Nanobody mutations at the surface of a Streptomyces NUDIX hydrolase

A glutamate on a helix, with more glutamates and an arginine beside it, is the landmark of this site on a NUDIX hydrolase from Streptomyces. Neighbouring strands and loops complete the surface, and the binder is a nanobody.

Target sequence: MQPAPDHIPDAPARHADGAFDLARTRPETVTAPIARSPVTAKQPPPHLPREEWLAAIARPYTGTCVLLTDDEGRVLIVKPTYRAGWQFPGGTVDHGEDPETCARRELAEETGLDRPMYGILTVTWTPAGARLGGPAINLVFDAGIVPAGTPVLLPEHELEAHRWANPADAEQLLLSSGVQRLRAALRARATGTVQMLRIDDC

Starting nanobody: QLQLVESGGGLVQAGGSMRLSCAASRNIKYMLIGWHRQAPGKQRELVAKIRGDNTYYADSVKGRFTISRDNTKNTVYLQMNSLKVEDTAVYYCAARYSHDFEYYWGQGTQVTVSS

The two are predicted to dock like this:
């Protein structure tokens, strides 16, 4: 198992509307024109049939998680009835929704809390592996901070428990991928810099 | 593991109605459950899905098909009305939990719509 990088140098800045400012990611200056190479033949590339083009590009599954903390620094985690480990609220992005809508919907359905998403904290790439037929992207969204004691309403039969856990206790309960995401998400919230992770499918 | 068993398929005349059932081997209350179909010579396509109170329908079936569930029986239904010859396909039930990427699939039930 290889650890994720602790820091990504030259992380992109954001414009006022929230879009990444790619001009600041890797400043380079070209001080002289590059000499033009000779071209022996120039033809427009052939158009690929749509199915061929779609087969050639990555089309990952997309999952979401939500970081929600209380004003005592505890993280909300939930325990599904169908798995041994604890996890963040969240779920897989389905047809007809975007990831932010999915994260908000999943938080409400799994906890009864309807909160806006204040941004993305982590992006995780998972290559295709033994369990997945293709690669996946997971996004951890920031749902902000609520007062300690805020009630949580679990969906009957899907989730058997919830916990507001300080980060050390949460790490004892989460699966290893959840621990990696928790650490990165808290770091992202503290620094204002989105954290990039790679977590292999076991 | 979750097992899904479809039933209710068969032969029906165009304009008719048919109801498909998908019986699950365990609790499906908060699963995403859907119906897909595969017509001869075509790719499998999503027809309808349900999770909680939220439903989705492919444009080709909107207004004619209705998905519903009975959580006490761990069963999902597809009511198909105003059937067309183009609805002829093998219909598959599929289900997953919210954090899963891939579905569990049933073995399928044939629906044949004659003109």

Every structure and binding outcome here is computed, and none is measured. Residues are numbered sequentially along each chain, not by an antibody scheme. All mutations are in the binder, and each variant is compared with its parent, the best design so far.

What do tyrosine 97 to serine, aspartate 100 to threonine and phenylalanine 101 to arginine do to binding?

Prediction: They impair it greatly. In the parent's CDR3, Tyr97 rests on target Tyr82, Asp100 forms a salt bridge with target Arg83, and Phe101 lies in a largely nonpolar patch that includes target Tyr61, Leu132 and Ala136. The variant cannot be placed reliably. Losing the rings and the charge pair is a plausible cause, though no one mutation can be singled out.

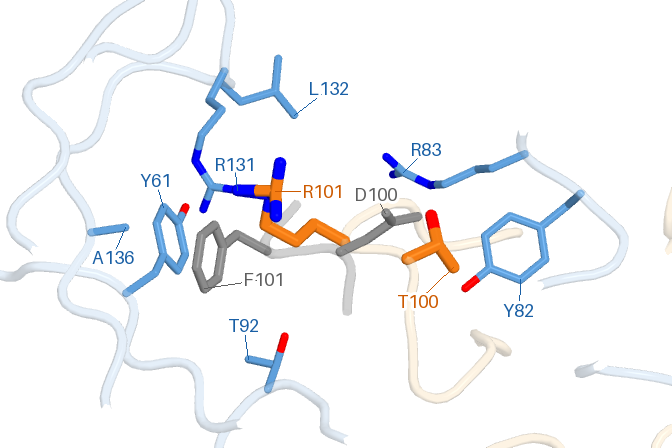
Phenylalanine 101 to arginine and aspartate 100 to threonine near target Tyr61, Arg83 and Leu132, with old side chains gray, new ones orange and target residues blue. Throughout, dashed lines are the polar contacts of just the one model drawn; the text counts only contacts that most of the models share.

How does complex formation respond to tyrosine 30 to aspartate, tyrosine 56 to threonine and tyrosine 97 to aspartate?

Prediction: It is strongly disfavoured. The parent's Tyr30, in CDR1, lies against target Glu156 and Glu158, its Tyr56, in CDR2, hydrogen bonds to target His95, and its Tyr97 meets target Tyr82. No dependable binding mode emerges. The mutations remove aromatic surface and probably bring repulsive negative charge to an acidic site.

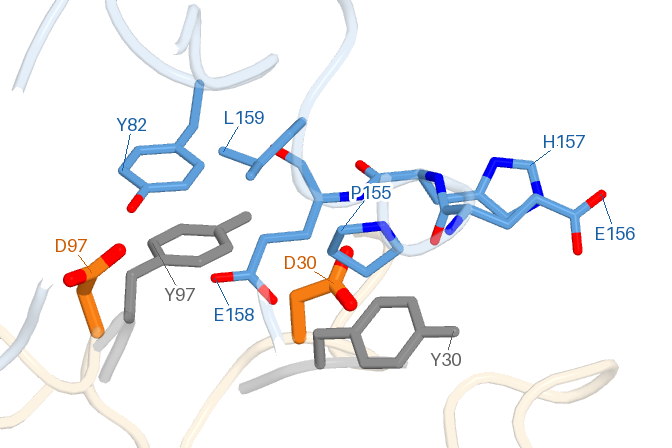
Tyrosines 30 and 97 to aspartate, overlaid on the parent's pose beside target Tyr82, Glu156 and Glu158.

Is histidine 99 to arginine worth making?

Prediction: Probably, yes; a gain in binding is expected. His99 of CDR3 hydrogen bonds to target Gln87 and the Gly90 backbone. Arginine keeps those bonds, reaches the target's Phe88 backbone and forms a salt bridge with its Glu110. Length and positive charge seem to outweigh the contacts that binder Glu102 loses with target Leu132 and Gly133. This variant becomes the parent.

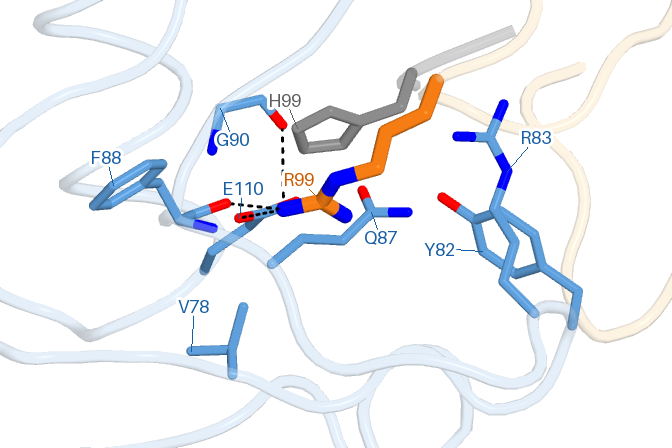
Histidine 99 to arginine among target Gln87, Phe88, Gly90 and Glu110.

Does arginine 99 to glutamine strengthen or weaken the complex?

Prediction: It weakens it greatly. Glutamine still hydrogen bonds to target Gln87 and the backbone of Phe88 and Gly90, but the salt bridge to target Glu110 goes, along with contacts to Pro80 and Tyr82. Binder Ser98 picks up a hydrogen bond to that glutamate, which suggests that neutral donors are a poor substitute for the charge.

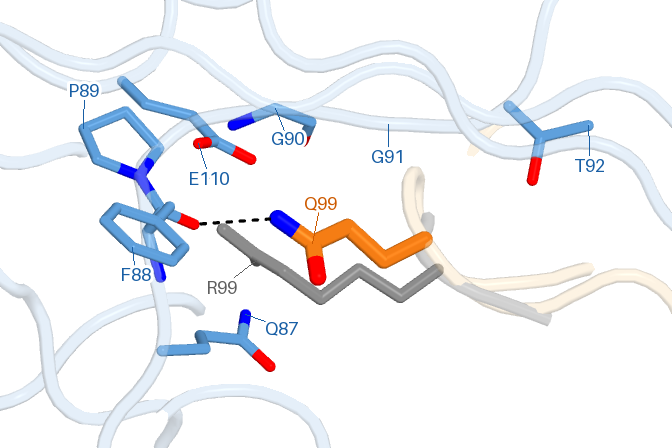
Arginine 99 to glutamine with target Gln87, Phe88, Gly90 and Glu110.

What do lysine 29 to isoleucine, methionine 31 to arginine and asparagine 54 to arginine mean for binding?

Prediction: They improve it. In CDR1, position 29 touches target His157 before and after, while position 31 has no lasting contact. In CDR2, Asn54 only grazes target Glu109, whereas arginine hydrogen bonds to the backbone of target Glu109, Leu153 and Leu154. Binder Lys49 also switches its salt bridge from target Asp94 to Glu109, and binder Asp53 gains a bond to the target's Glu156 backbone. The contacts point to Arg54, although this variant does not isolate it. All three mutations pass into the new parent.

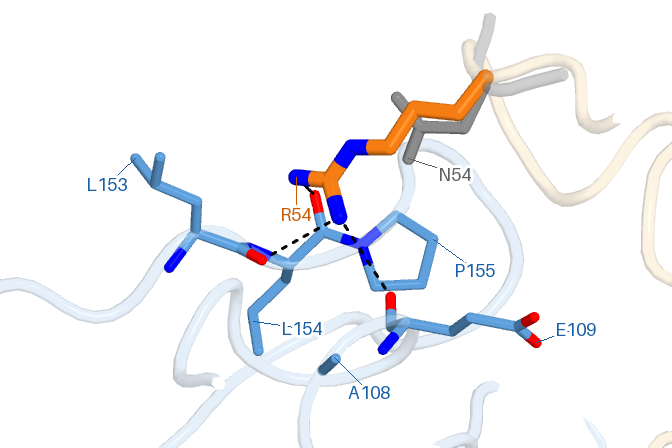
Asparagine 54 to arginine near target Glu109, Leu153 and Leu154, with the old binder laid onto the new pose.

How does arginine 54 to asparagine, on its own, affect complex formation?

Prediction: It is disfavoured. The backbone bonds to target Glu109, Leu153 and Leu154 disappear, and binder Lys49 returns to target Asp94. This reversal isolates a contribution from Arg54, probably because its long side chain reaches carbonyl oxygens that asparagine cannot. The parent keeps the arginine.

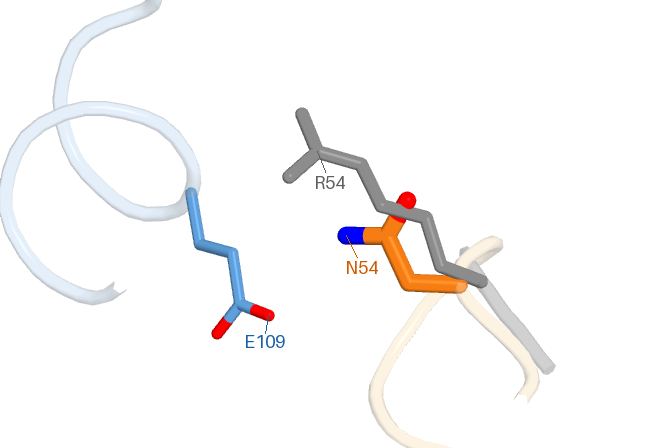
Arginine 54 to asparagine beside target Glu109, with the old binder laid onto the new pose.

Are arginine 51 to histidine, aspartate 100 to tyrosine and glutamate 102 to isoleucine worthwhile?

Prediction: Probably not; binding is expected to fall sharply. The parent's Arg51, in CDR2, forms salt bridges with target Glu106, Glu109, Glu110 and Glu158. Its Asp100 pairs with target Arg83, and its Glu102 hydrogen bonds to target Tyr61. The variant finds no convincing pose. A shorter, mostly neutral histidine seems ill suited to the acidic cluster, but the CDR3 losses may matter too.

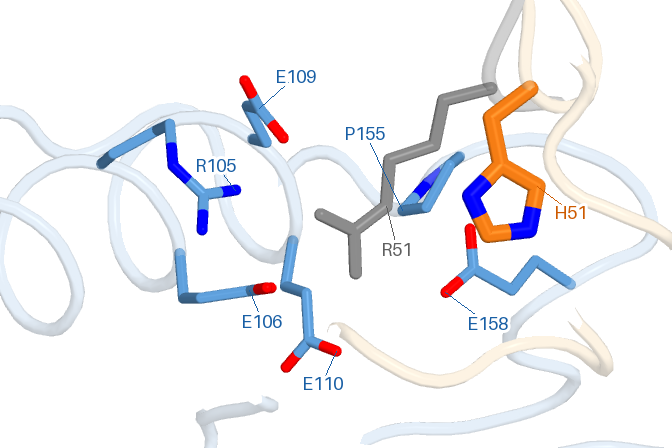
Arginine 51 to histidine, overlaid on the parent's pose among target Glu106, Glu109, Glu110 and Glu158.

Do arginine 51 to tyrosine, arginine 96 to histidine and serine 98 to tyrosine strengthen or weaken the complex?

Prediction: They weaken it severely. Besides Arg51, the binder gives up Arg96, the CDR3 partner of target Asp94. Its small Ser98, which bonds backbone to backbone with target Thr92, becomes a bulky ring that may not fit. With no trustworthy pose, both lost charge and crowding remain inferences.

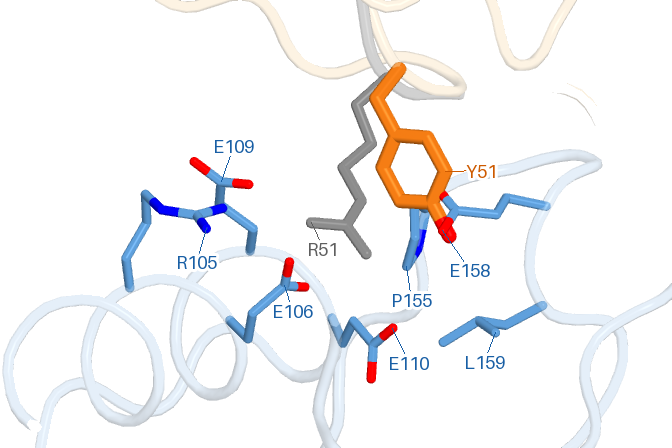
Arginine 51 to tyrosine, overlaid on the parent's pose near target Arg105, Glu106, Glu109, Glu110 and Glu158.

What happens to binding with lysine 49 to glutamate, tyrosine 56 to histidine and phenylalanine 101 to valine?

Prediction: It is badly impaired. The binder shifts, its CDR2 positions 49 and 56 leave target Glu109 for His95, and its Arg51 loses the salt bridge to target Glu110. Of the patch that Phe101 covers, valine touches only target Tyr61. Charge reversal and reduced nonpolar packing may both contribute.

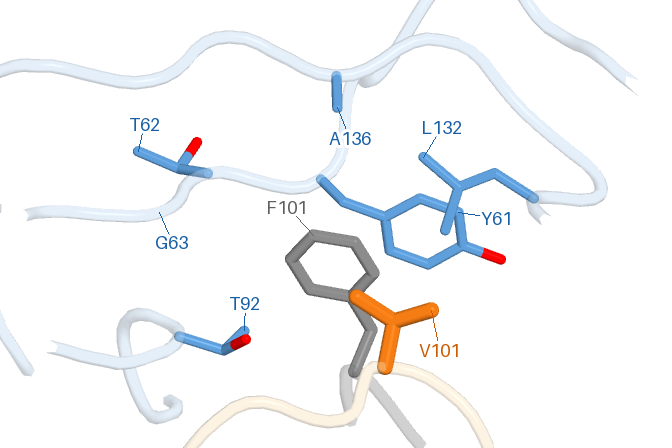
Phenylalanine 101 to valine against target Tyr61, Thr92, Leu132 and Ala136.

What is the effect of isoleucine 29 to valine on complex formation?

Prediction: It is essentially unaffected. Both side chains rest against target His157, so the extra carbon of isoleucine appears to add little. The parent stays as it is, with Ile29.

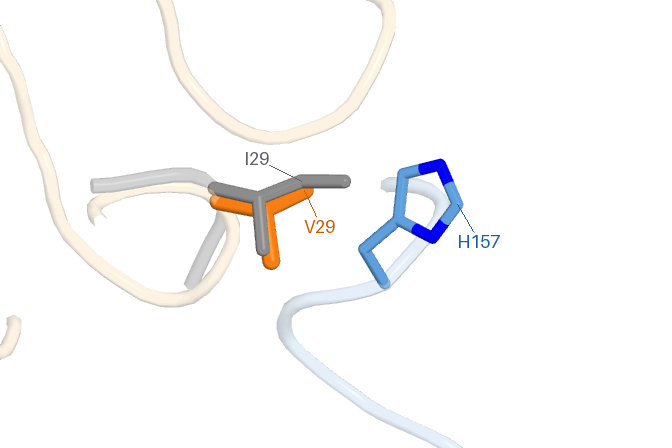
Isoleucine 29 to valine beside target His157.

Is it worth combining arginine 96 to lysine, arginine 99 to isoleucine and aspartate 100 to valine?

Prediction: Probably not; a large drop in binding is expected. Lysine preserves the charge that faces target Asp94, but nonpolar side chains at binder positions 99 and 100 cannot replace the salt bridges to target Glu110 and Arg83. Those seem the likelier losses, although the modelled complex is too uncertain to show new contacts.

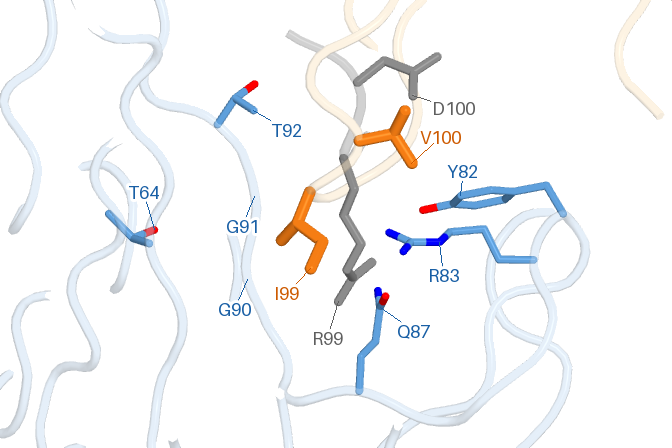
Arginine 99 to isoleucine and aspartate 100 to valine near target Arg83, Gln87 and Thr92.

Is the complex stronger or weaker with isoleucine 29 to lysine, arginine 31 to leucine and arginine 54 to asparagine?

Prediction: Much weaker. Position 54 again loses its bonds to the target backbone, and binder Lys49 moves from target Glu109 to Asp94. The fall exceeds that from asparagine alone, suggesting a role for binder position 29 or 31. Their contacts do not explain it: the first still touches target His157, and the second still has no steady partner.

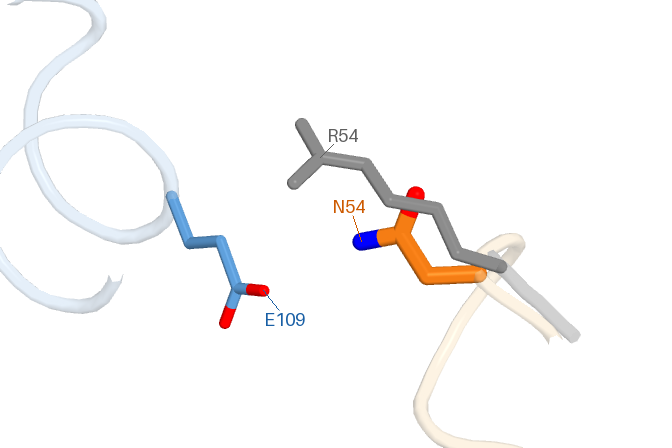
Arginine 54 to asparagine near target Glu109, with the old binder superposed on the new pose.

What does lysine 49 to aspartate do to binding?

Prediction: It impairs it greatly. The salt bridge to target Glu109 is lost, and aspartate merely brushes target His95. The binder shifts, with its Arg51 giving up target Glu110 and gaining Asp94, just as in the variant carrying glutamate at position 49. An acid here is enough to do the damage, probably through repulsion from the acidic helix.

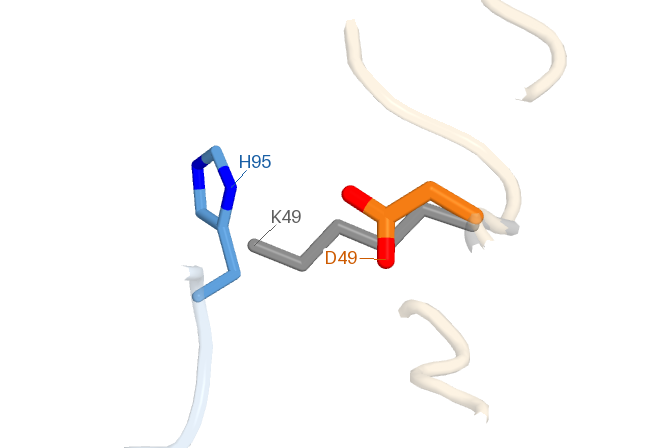
Lysine 49 to aspartate beside target His95, with the old binder laid onto the new pose.

How does complex formation fare with arginine 31 to alanine, tyrosine 97 to phenylalanine and arginine 99 to glutamine?

Prediction: It is strongly disfavoured. Binder position 31 remains without a stable contact, and phenylalanine preserves the packing against target Tyr82. Glutamine again lacks the salt bridge to target Glu110. Since that mutation alone is very costly in an earlier parent, it could account for the result, leaving the effects of the other two unknown.

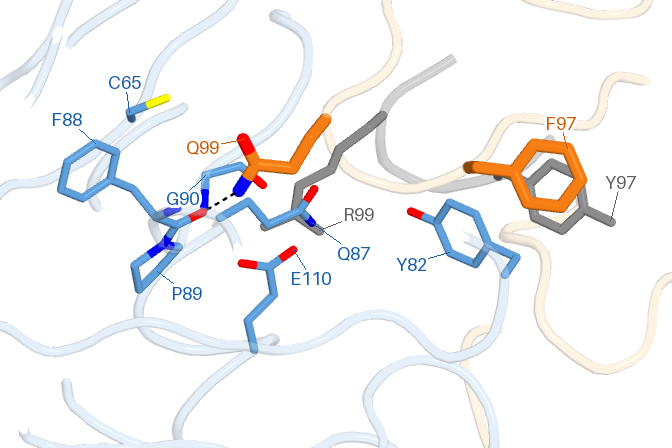
Arginine 99 to glutamine and tyrosine 97 to phenylalanine with target Tyr82, Gln87 and Glu110.

Are arginine 51 to threonine, arginine 99 to leucine and tyrosine 103 to histidine worth making?

Prediction: Probably not; binding is expected to fall steeply. In the parent, both arginines pair with target Glu110, and Tyr103 of CDR3 hydrogen bonds to target Asp94. The variant has no well-defined placement, plausibly because so much of the positive charge facing the glutamates is gone.

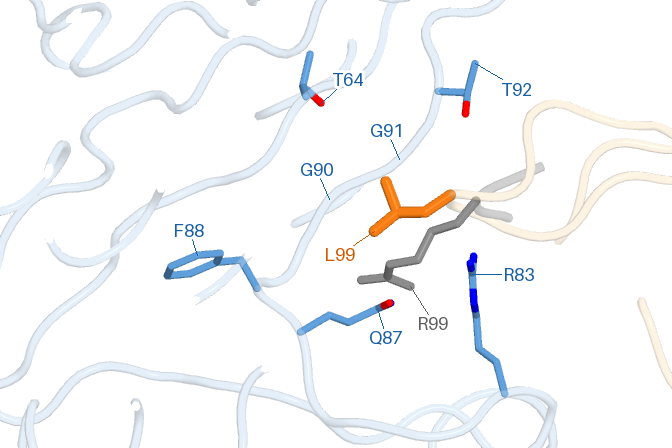
Arginine 99 to leucine among target Gln87, Phe88 and Gly90.

Do lysine 49 to arginine, aspartate 53 to serine and tyrosine 103 to tryptophan strengthen or weaken the complex?

Prediction: They weaken it greatly. The new arginine bridges to target Asp94 and Glu109, but serine loses the hold of binder Asp53 on target Glu156, and tryptophan hardly meets target Asp94. Binder Arg54 also loses its bonds to the backbone of target Leu153 and Leu154. Disturbed CDR2 geometry may outweigh the apparently better charge match, though the mutations cannot be separated.

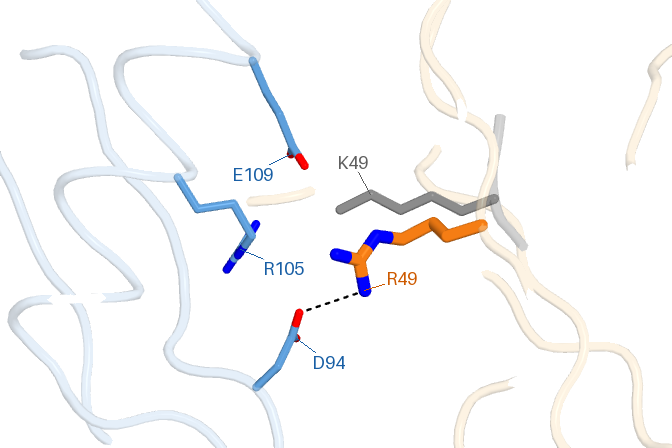
Lysine 49 to arginine with target Asp94, Arg105 and Glu109.

The best design overall carries lysine 29 to isoleucine, methionine 31 to arginine, asparagine 54 to arginine and histidine 99 to arginine. It is predicted to bind far better than the starting nanobody, with moderate confidence in the modelled interface.

Final sequence: QLQLVESGGGLVQAGGSMRLSCAASRNIIYRLIGWHRQAPGKQRELVAKIRGDRTYYADSVKGRFTISRDNTKNTVYLQMNSLKVEDTAVYYCAARYSRDFEYYWGQGTQVTVSS

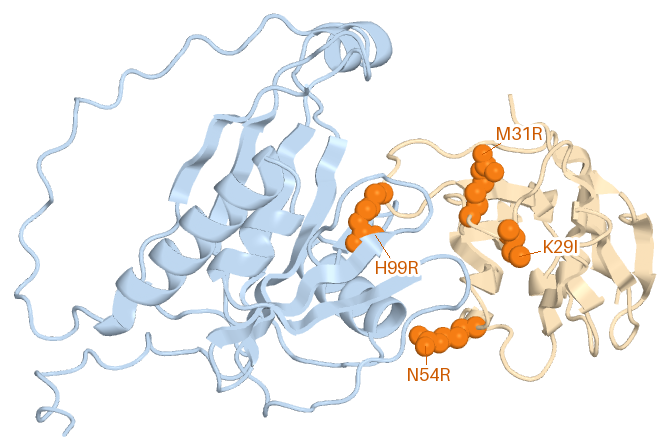
The whole final complex, with the target pale blue, the binder pale orange and side chains that differ from the start as orange spheres.

What, then, does this target want from a binder? The predictions favour long, positively charged side chains around its glutamates and nearby backbone. Single mutations support binder Arg99 facing target Glu110, Lys49 facing target Glu109, and Arg54 reaching the backbone of target Leu153 and Leu154.

Evidence from combined mutations is less direct, but favours keeping binder Arg51 in the acidic cluster, Arg96 opposite target Asp94, Asp100 opposite target Arg83, a small Ser98 beside target Thr92, and aromatic rings at positions 97 and 101. Binder position 29 accepts isoleucine or valine. The predictions argue against an acid at position 49, a neutral residue at 99 and a return to asparagine at 54, and they suggest caution with any added charge that comes at the expense of CDR2's hydrogen bonds to the target backbone.